# Fitting a minibinder to a Jannaschia response regulator

Our target was a response regulator, or possibly one domain of it, from an uncultured Jannaschia species. The site in question spanned helices, a strand and neighbouring loops, and our binder was a helical miniprotein of 67 residues.

Here was the target: MRPEHDIPPETRPIRVLVLDDEPMILMGLRHTFISAGFEPICARSCAKALKAIDERSPDVAILDVNLGHETCEVVAHRLRKMQVPFALHTGDLDRQGELVTRLAAAILAKPSFPETIVQVVQNLHRDRTETSSEEFGAKVR

And here was the starting binder: NKIKEKIKEIIEKIIKILKKILEILQPILQFAYKNKSVSQEIKKSLDKILYGLNVIKFKLEDILKKL

Backbone model:
């Protein structure tokens, strides 16, 4: 059963899942996305992110790779299964490159500034609606 | 009233200073993230400073709108 998949997307703000375990970073991203007209869904752990995915159906996501005692991998797999585009927010591509390659996701490299973050999310959402099959999201490995 | 106008002027000056700090911080952060000798702890602290300054700027902008 597909509850509201036919809702006109143009009248509702884009819902952005933001996963990061640091409260100050989440607060900054929340303000950035609200100011840009998005609806941020903030989560501090994989468990909270998975619950938010099930309950709020985000349109796009930004996932910090390192969340303290866990990584974003389980959330990334759930989003891929649901065909929700996401970017991995990473500052150490050398150490985290294997994970990034395995998840075959867009990269938002740290340091990331508000305008860049918004642009990445806009591009991910646009690519979903224009190509449906993320041509370069096939950077699968 | 004159007091309100002085407060607005001060807040606007602080916002301009914050914008300049953010501009100067950008290349420092980019250098830190590309340099292997900079610890992950320092990189994370710089991230917190970046996002914290943005939060402060946002809150000051909100106060300015309400004055």
């Amino acid at each position: 059963m597909r509850p509201e998949h036919d809702i006109p997307p143009e009248t509702r703000p884009i819902r952005v899942l933001v996963l990061d375990d640091e409260p100050m970073i989440l607060m900054g991203l929340r303000h950035t996305f609200i100011s840009a007209g998005f609806e941020p869904i903030c989560a501090r752990s994989c468990a909270k992110a998975l619950k938010a995915i099930d309950e709020r159906s985000p349109d796009v996501a930004i996932l910090d790779v390192n969340l303290g005692h866990e990584t974003c991998e389980v959330v990334a797999h759930r989003l891929r299964k649901m065909q929700v585009p996401f970017a991995l927010h990473t500052g150490d591509l050398d150490r985290q490159g294997e994970l990034v390659t395995r998840l075959a996701a867009a990269i938002l490299a740290k340091p990331s500034f508000p305008e860049t973050i918004v642009q990445v999310v806009q591009n991910l959402h646009r690519d979903r609606t224009e190509t449906s099959s993320e041509e370069f999201g096939a950077k699968v490995r | 009233n004159k007091i309100k106008e002085k407060i607005k002027e001060i807040i606007e000056k602080i916002i301009k200073i914050l914008k300049k700090i953010l501009e100067i911080l950008q290349p420092i952060l980019q250098f830190a993230y590309k340099n292997k000798s900079v610890s992950q702890e320092i990189k994370k602290s710089l991230d917190k400073i970046l996002y914290g300054l943005n939060v402060i700027k946002f809150k000051l902008e909100d106060i300015l709108k309400k004055l």

Every structure and binding effect you will meet was computed rather than measured, and any could be mistaken. Each candidate was made from the best design so far, the incumbent, and compared with it. The first incumbent could not be placed on the target with confidence, so we began without knowing what any of its residues touched.

## The binder's helices and connecting loop

Let's start on the binder's first helix, where Q26E turned a neutral amide into an acid. The resulting complex was predicted to be looser than the incumbent's. Its geometry stayed uncertain, so no contact explained the loss.

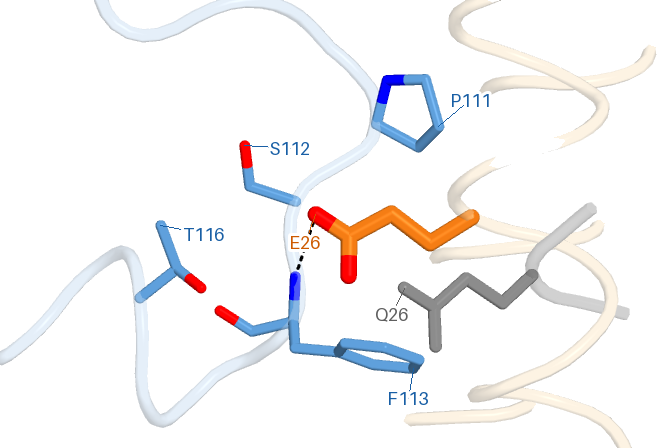
The Q26E swap, old side chain in gray and new in orange, with target P111, S112, F113 and T116 in blue. Each close-up shows one of several predicted models, with close polar atoms joined by dashes; the description keeps to bonds found in a majority of the models.

On the second helix, V55R and K59S added a positive charge in one place and removed one a turn away. Following these swaps, the binder was expected to bind less tightly. No reliable pose emerged, and neither swap could be singled out.

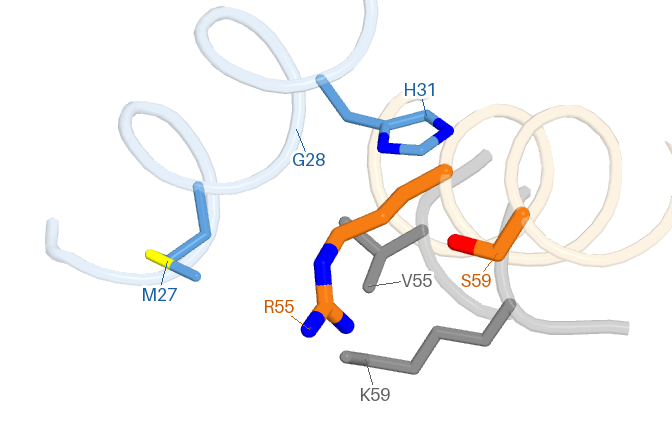
V55R and K59S, with target M27, G28 and H31.

D47T, on the same helix, replaced an acid with a small, neutral threonine. In the prediction, the binder held on about as tightly as the incumbent, which stayed. T47 did rest against target I25 and K110, but apparently that contact was worth little.

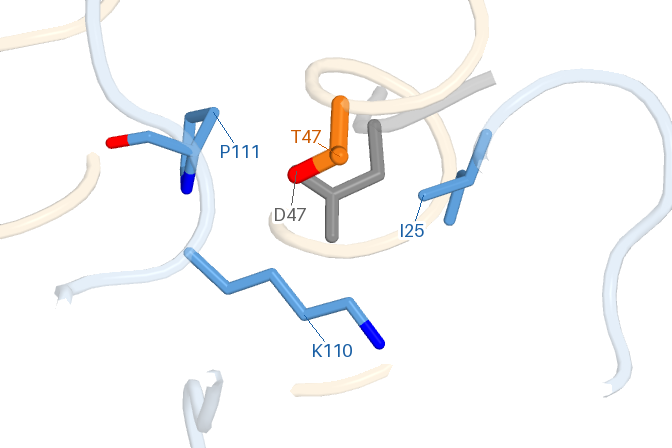
D47T, with target I25, K110 and P111.

One turn along, Y51K traded an aromatic ring for a flexible, charged chain. This complex was modelled as looser than the incumbent's. Perhaps the position disliked charge, though there was no dependable pose to check.

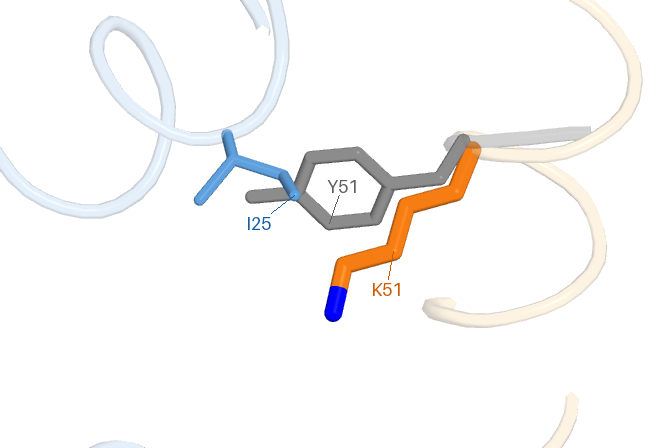
Y51K and target I25, with the old binder superimposed on the new pose.

The next candidate changed a tyrosine on each helix: Y33F removed a hydroxyl, and Y51L put a branched hydrocarbon in place of a ring. Weaker binding was predicted to follow. Both swaps made the binder greasier, so greasiness alone seemed insufficient, and its placement remained unclear.

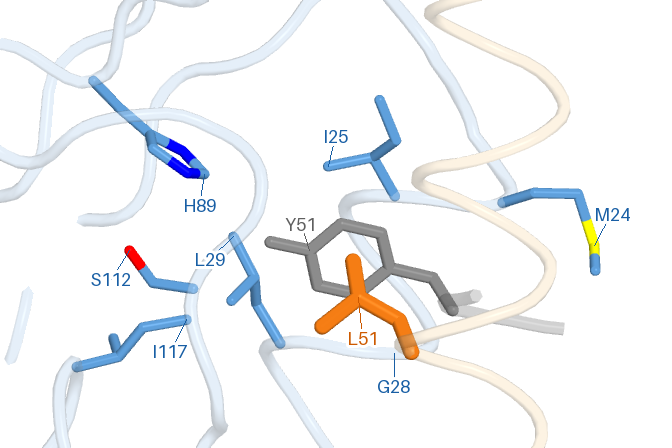
Y51L, with target residues including I25, G28, L29 and I117.

In the binder's loop, K36Q took away a positive charge. Afterwards, the computed hold on the target was much like the incumbent's. The pose was still unresolved, and that charge appeared to matter little.

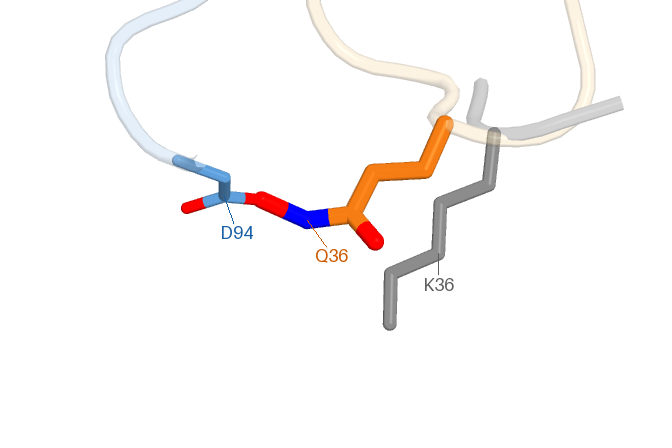
K36Q, with target D94.

K36R kept the loop's charge and came with Y51M, a flexible, nonpolar side chain on the second helix. The predicted complex was about as tight as the incumbent's. No trustworthy contacts told us why.

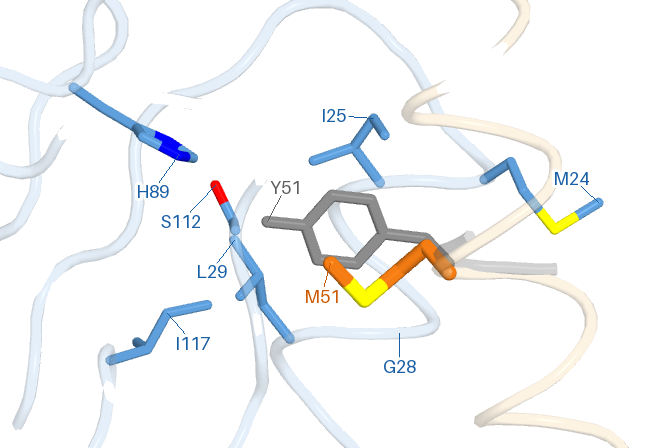
Y51M, with target residues including M24, I25, G28 and L29.

Then came Q40E and F58Y, adding an acid early in the second helix and a hydroxyl farther along. With these, the binder was expected to bind less tightly. It still lacked a settled position, and either swap could have been responsible.

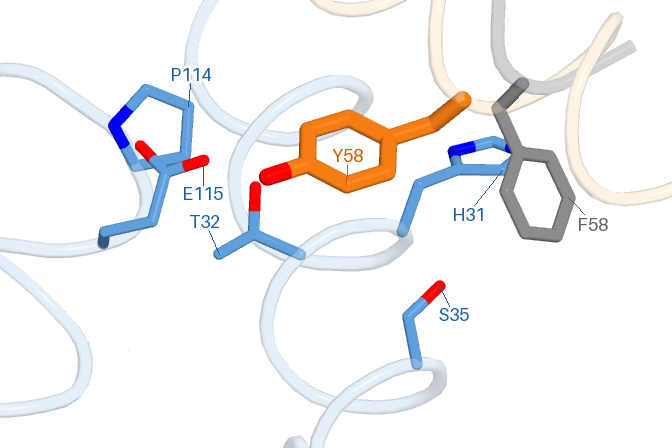
F58Y, with target H31, T32, S35, P114 and E115.

## The middle of the second helix

K48Y exchanged a lysine for an aromatic ring. The modelled binder held on more loosely than the incumbent. Losing the charge may have mattered, but the pose was too uncertain to say.

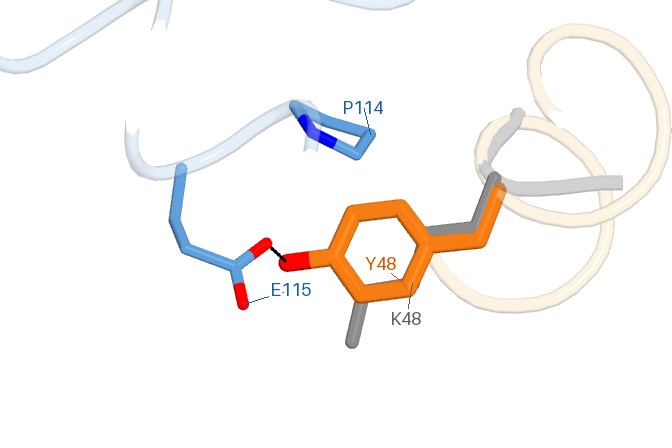
K48Y and target P114 and E115, with the old binder overlaid on the new pose.

Y51T shrank the central tyrosine to a threonine, and F58Y accompanied it. The complex was predicted to be looser. Threonine is small and sits poorly in helices, a possible cause, though the swaps were not separated and their contacts were unknown.

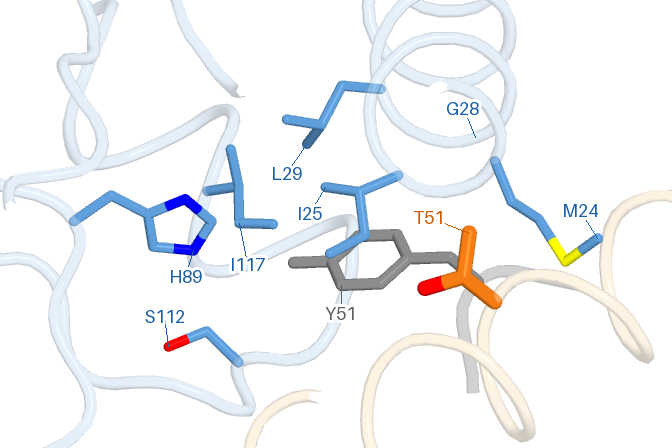
Y51T, with target residues including I25, L29, H89 and I117.

Y51M returned, now with L29F, which put a ring on the binder's first helix. Following this pair, predicted binding was about unchanged, again without a firm placement to interpret. The starting design was still our incumbent.

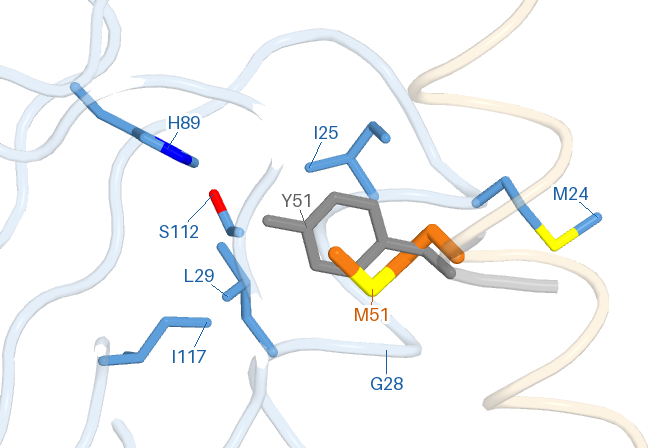
Y51M, with target residues including I25, G28, S112 and I117.

K36H placed a histidine in the binder's loop, while N54M replaced a short amide on the second helix with a longer, nonpolar chain. The computed hold was looser than the incumbent's. With no secure pose, we could not trace the loss to either swap.

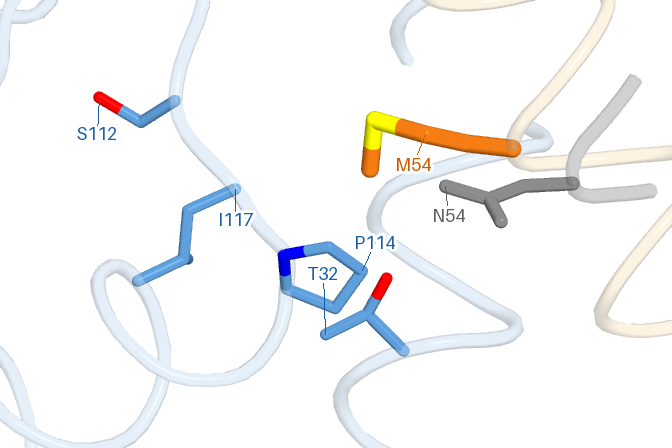
N54M, with target T32, S112, P114 and I117.

Next, Y51W replaced the central tyrosine with tryptophan. The complex was predicted to be far tighter. We could now see a pose: W51 lay against target I25, G28, L29, F113, P114 and I117. Glycine has no side chain, so G28 probably left a hollow among nonpolar neighbours that suited the broad, flat indole better than any of the smaller residues tried here. This candidate became the incumbent.

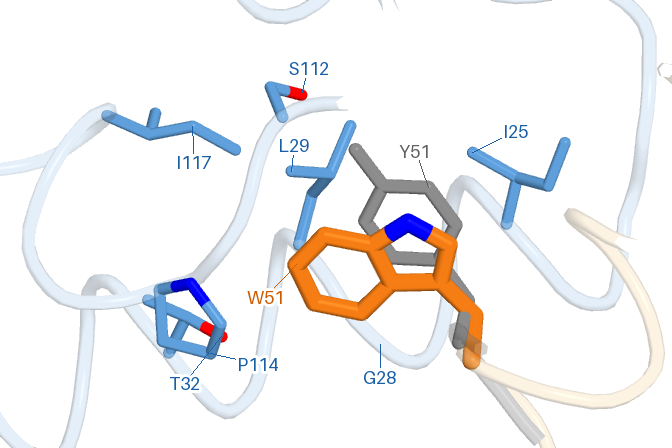
Y51W, with target residues including I25, G28, L29, P114 and I117.

One turn back, D47Y put a tyrosine where the aspartate had only grazed target I25, K110 and P111. Following this swap, the binder was expected to bind far more tightly than the incumbent. Y47 pressed against all three and reached target H89, forming hydrogen bonds with that histidine and with the backbone of target S112.

Tyrosine offers both a flat surface for packing and a polar tip, which probably suited this mixed patch. Binder K44 lost contact with target E22, and W51 with target F113, but those losses were apparently affordable. The new incumbent carried both Y51W and D47Y.

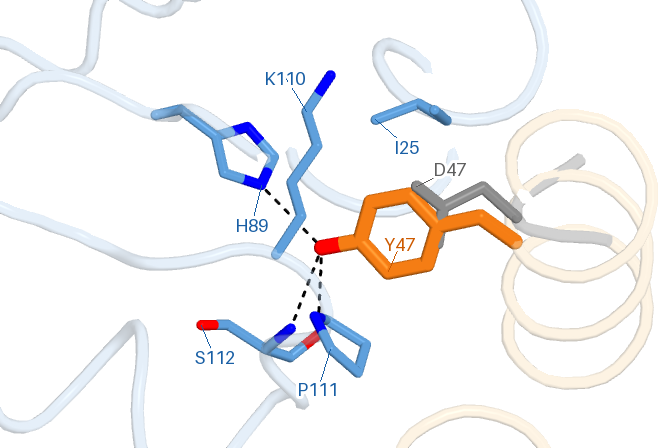
D47Y, with target I25, H89, K110, P111 and S112.

## The target's K110 to F113 loop and neighbouring helices

Q26L made a polar position on the binder's first helix nonpolar, and L50E put an acid on its second. Both old residues had leaned on target F113. After these swaps, the modelled binder held on more loosely than the incumbent.

L26 touched target P111, S112 and F113, but E50 left F113 and only brushed P111 and S112. Binder Q30 also lost F113, although binder N54 and F58 picked up target P114. A charge beside that nonpolar ring was a plausible cause, but the swaps came together, so we could not assign the blame.

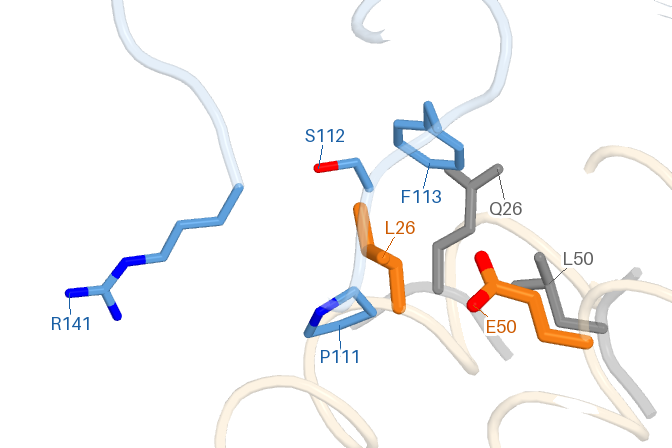
Q26L and L50E, with target P111, S112, F113 and R141.

Y33Q replaced a first-helix ring that had rested on target K110 and P111. The predicted complex was looser than the incumbent's. Q33 kept K110 but lost P111, binder Q30 and L50 came off target F113, and Y47 lost its hydrogen bond to the target backbone. New contacts from binder Q26 and V55 apparently did not compensate. Aromatic rings pack well on proline, and this one may have steadied the binder along the loop.

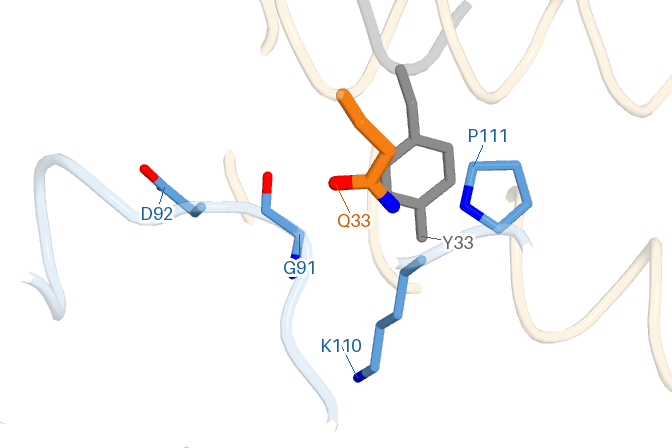
Y33Q, with target G91, D92, K110 and P111.

W51S put a serine in place of the tryptophan touching target I25, G28, L29, P114 and I117. Following it, the binder was predicted to bind far less tightly. S51 met only target M24, and again the Y47 bond to S112 and the Q30 and L50 contacts with F113 disappeared, though binder K44 regained target E22. Serine was probably much too small to fill the space, and the incumbent stayed.

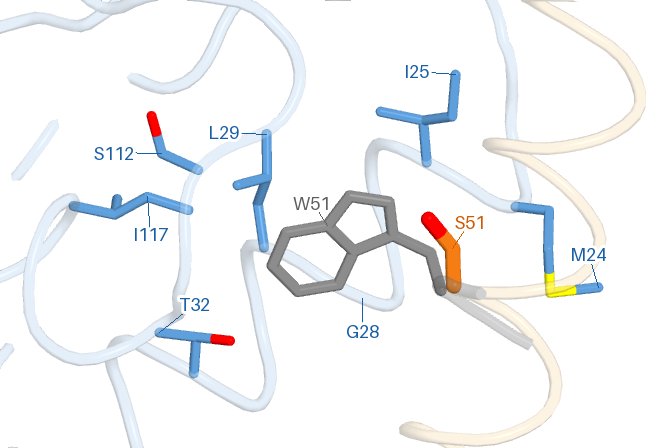
W51S, with target residues including M24, I25, G28, L29 and I117.

L50Y and F58Y placed two tyrosines on the second helix. L50 had touched target F113, while F58 had lain along target H31, T32 and S35. After these swaps, the binder was expected to hold on more tightly than the incumbent, which it replaced.

Y50 covered both target F113 and P114. Y58 gave up S35 but kept H31 and T32, adding a hydrogen bond to T32, and binder L29 gained contact with target F113. The wider packing, the hydrogen bond or both may have helped. Remember that F58Y had also appeared in two losing pairs on the starting design and was never tried alone, so its own contribution stayed unknown.

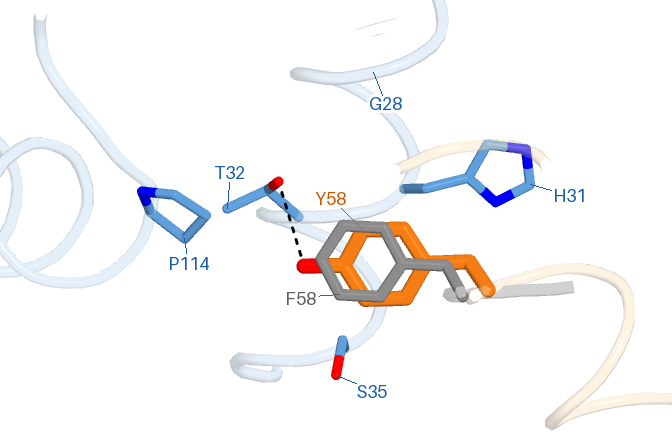
F58Y, with target G28, H31, T32, S35 and P114.

## The whole interface

That candidate was the best overall, carrying D47Y, L50Y, Y51W and F58Y. It was predicted to bind far more tightly than the start, with a confidently modelled interface.

Here was its sequence: NKIKEKIKEIIEKIIKILKKILEILQPILQFAYKNKSVSQEIKKSLYKIYWGLNVIKYKLEDILKKL

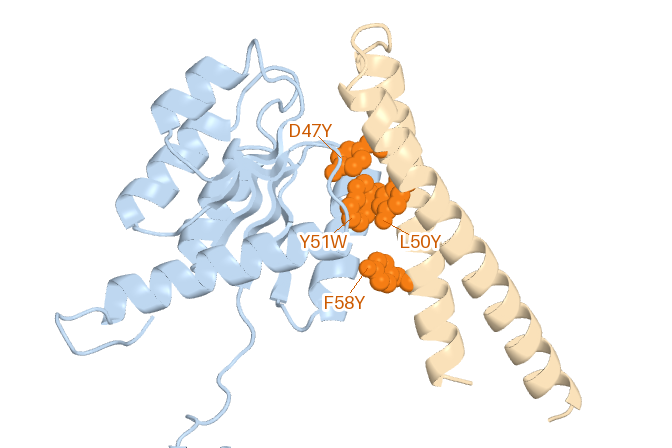
The final complex, with the target in pale blue, the binder in pale orange and the side chains that differ from the start as orange spheres.

So what did this target want? The predictions favored a row of aromatic side chains on the binder's second helix. The clearest cases were tryptophan at 51, spread over target G28 and its nonpolar neighbours, and tyrosine at 47, hydrogen bonding to target H89 and the S112 backbone. Tyrosines at 50 and 58 were favored as a pair, one against target F113 and P114, the other against H31 and T32.

Around those, the models favored keeping the ring at binder position 33 against target K110 and P111. Binder K48 formed a salt bridge with target E22, V55 met target M27 and H31, and binder Q26, L29 and Q30 gathered around target F113. The predictions argued against a small or charged residue at 51, against glutamine at 33 and, less certainly, against an acid at 50.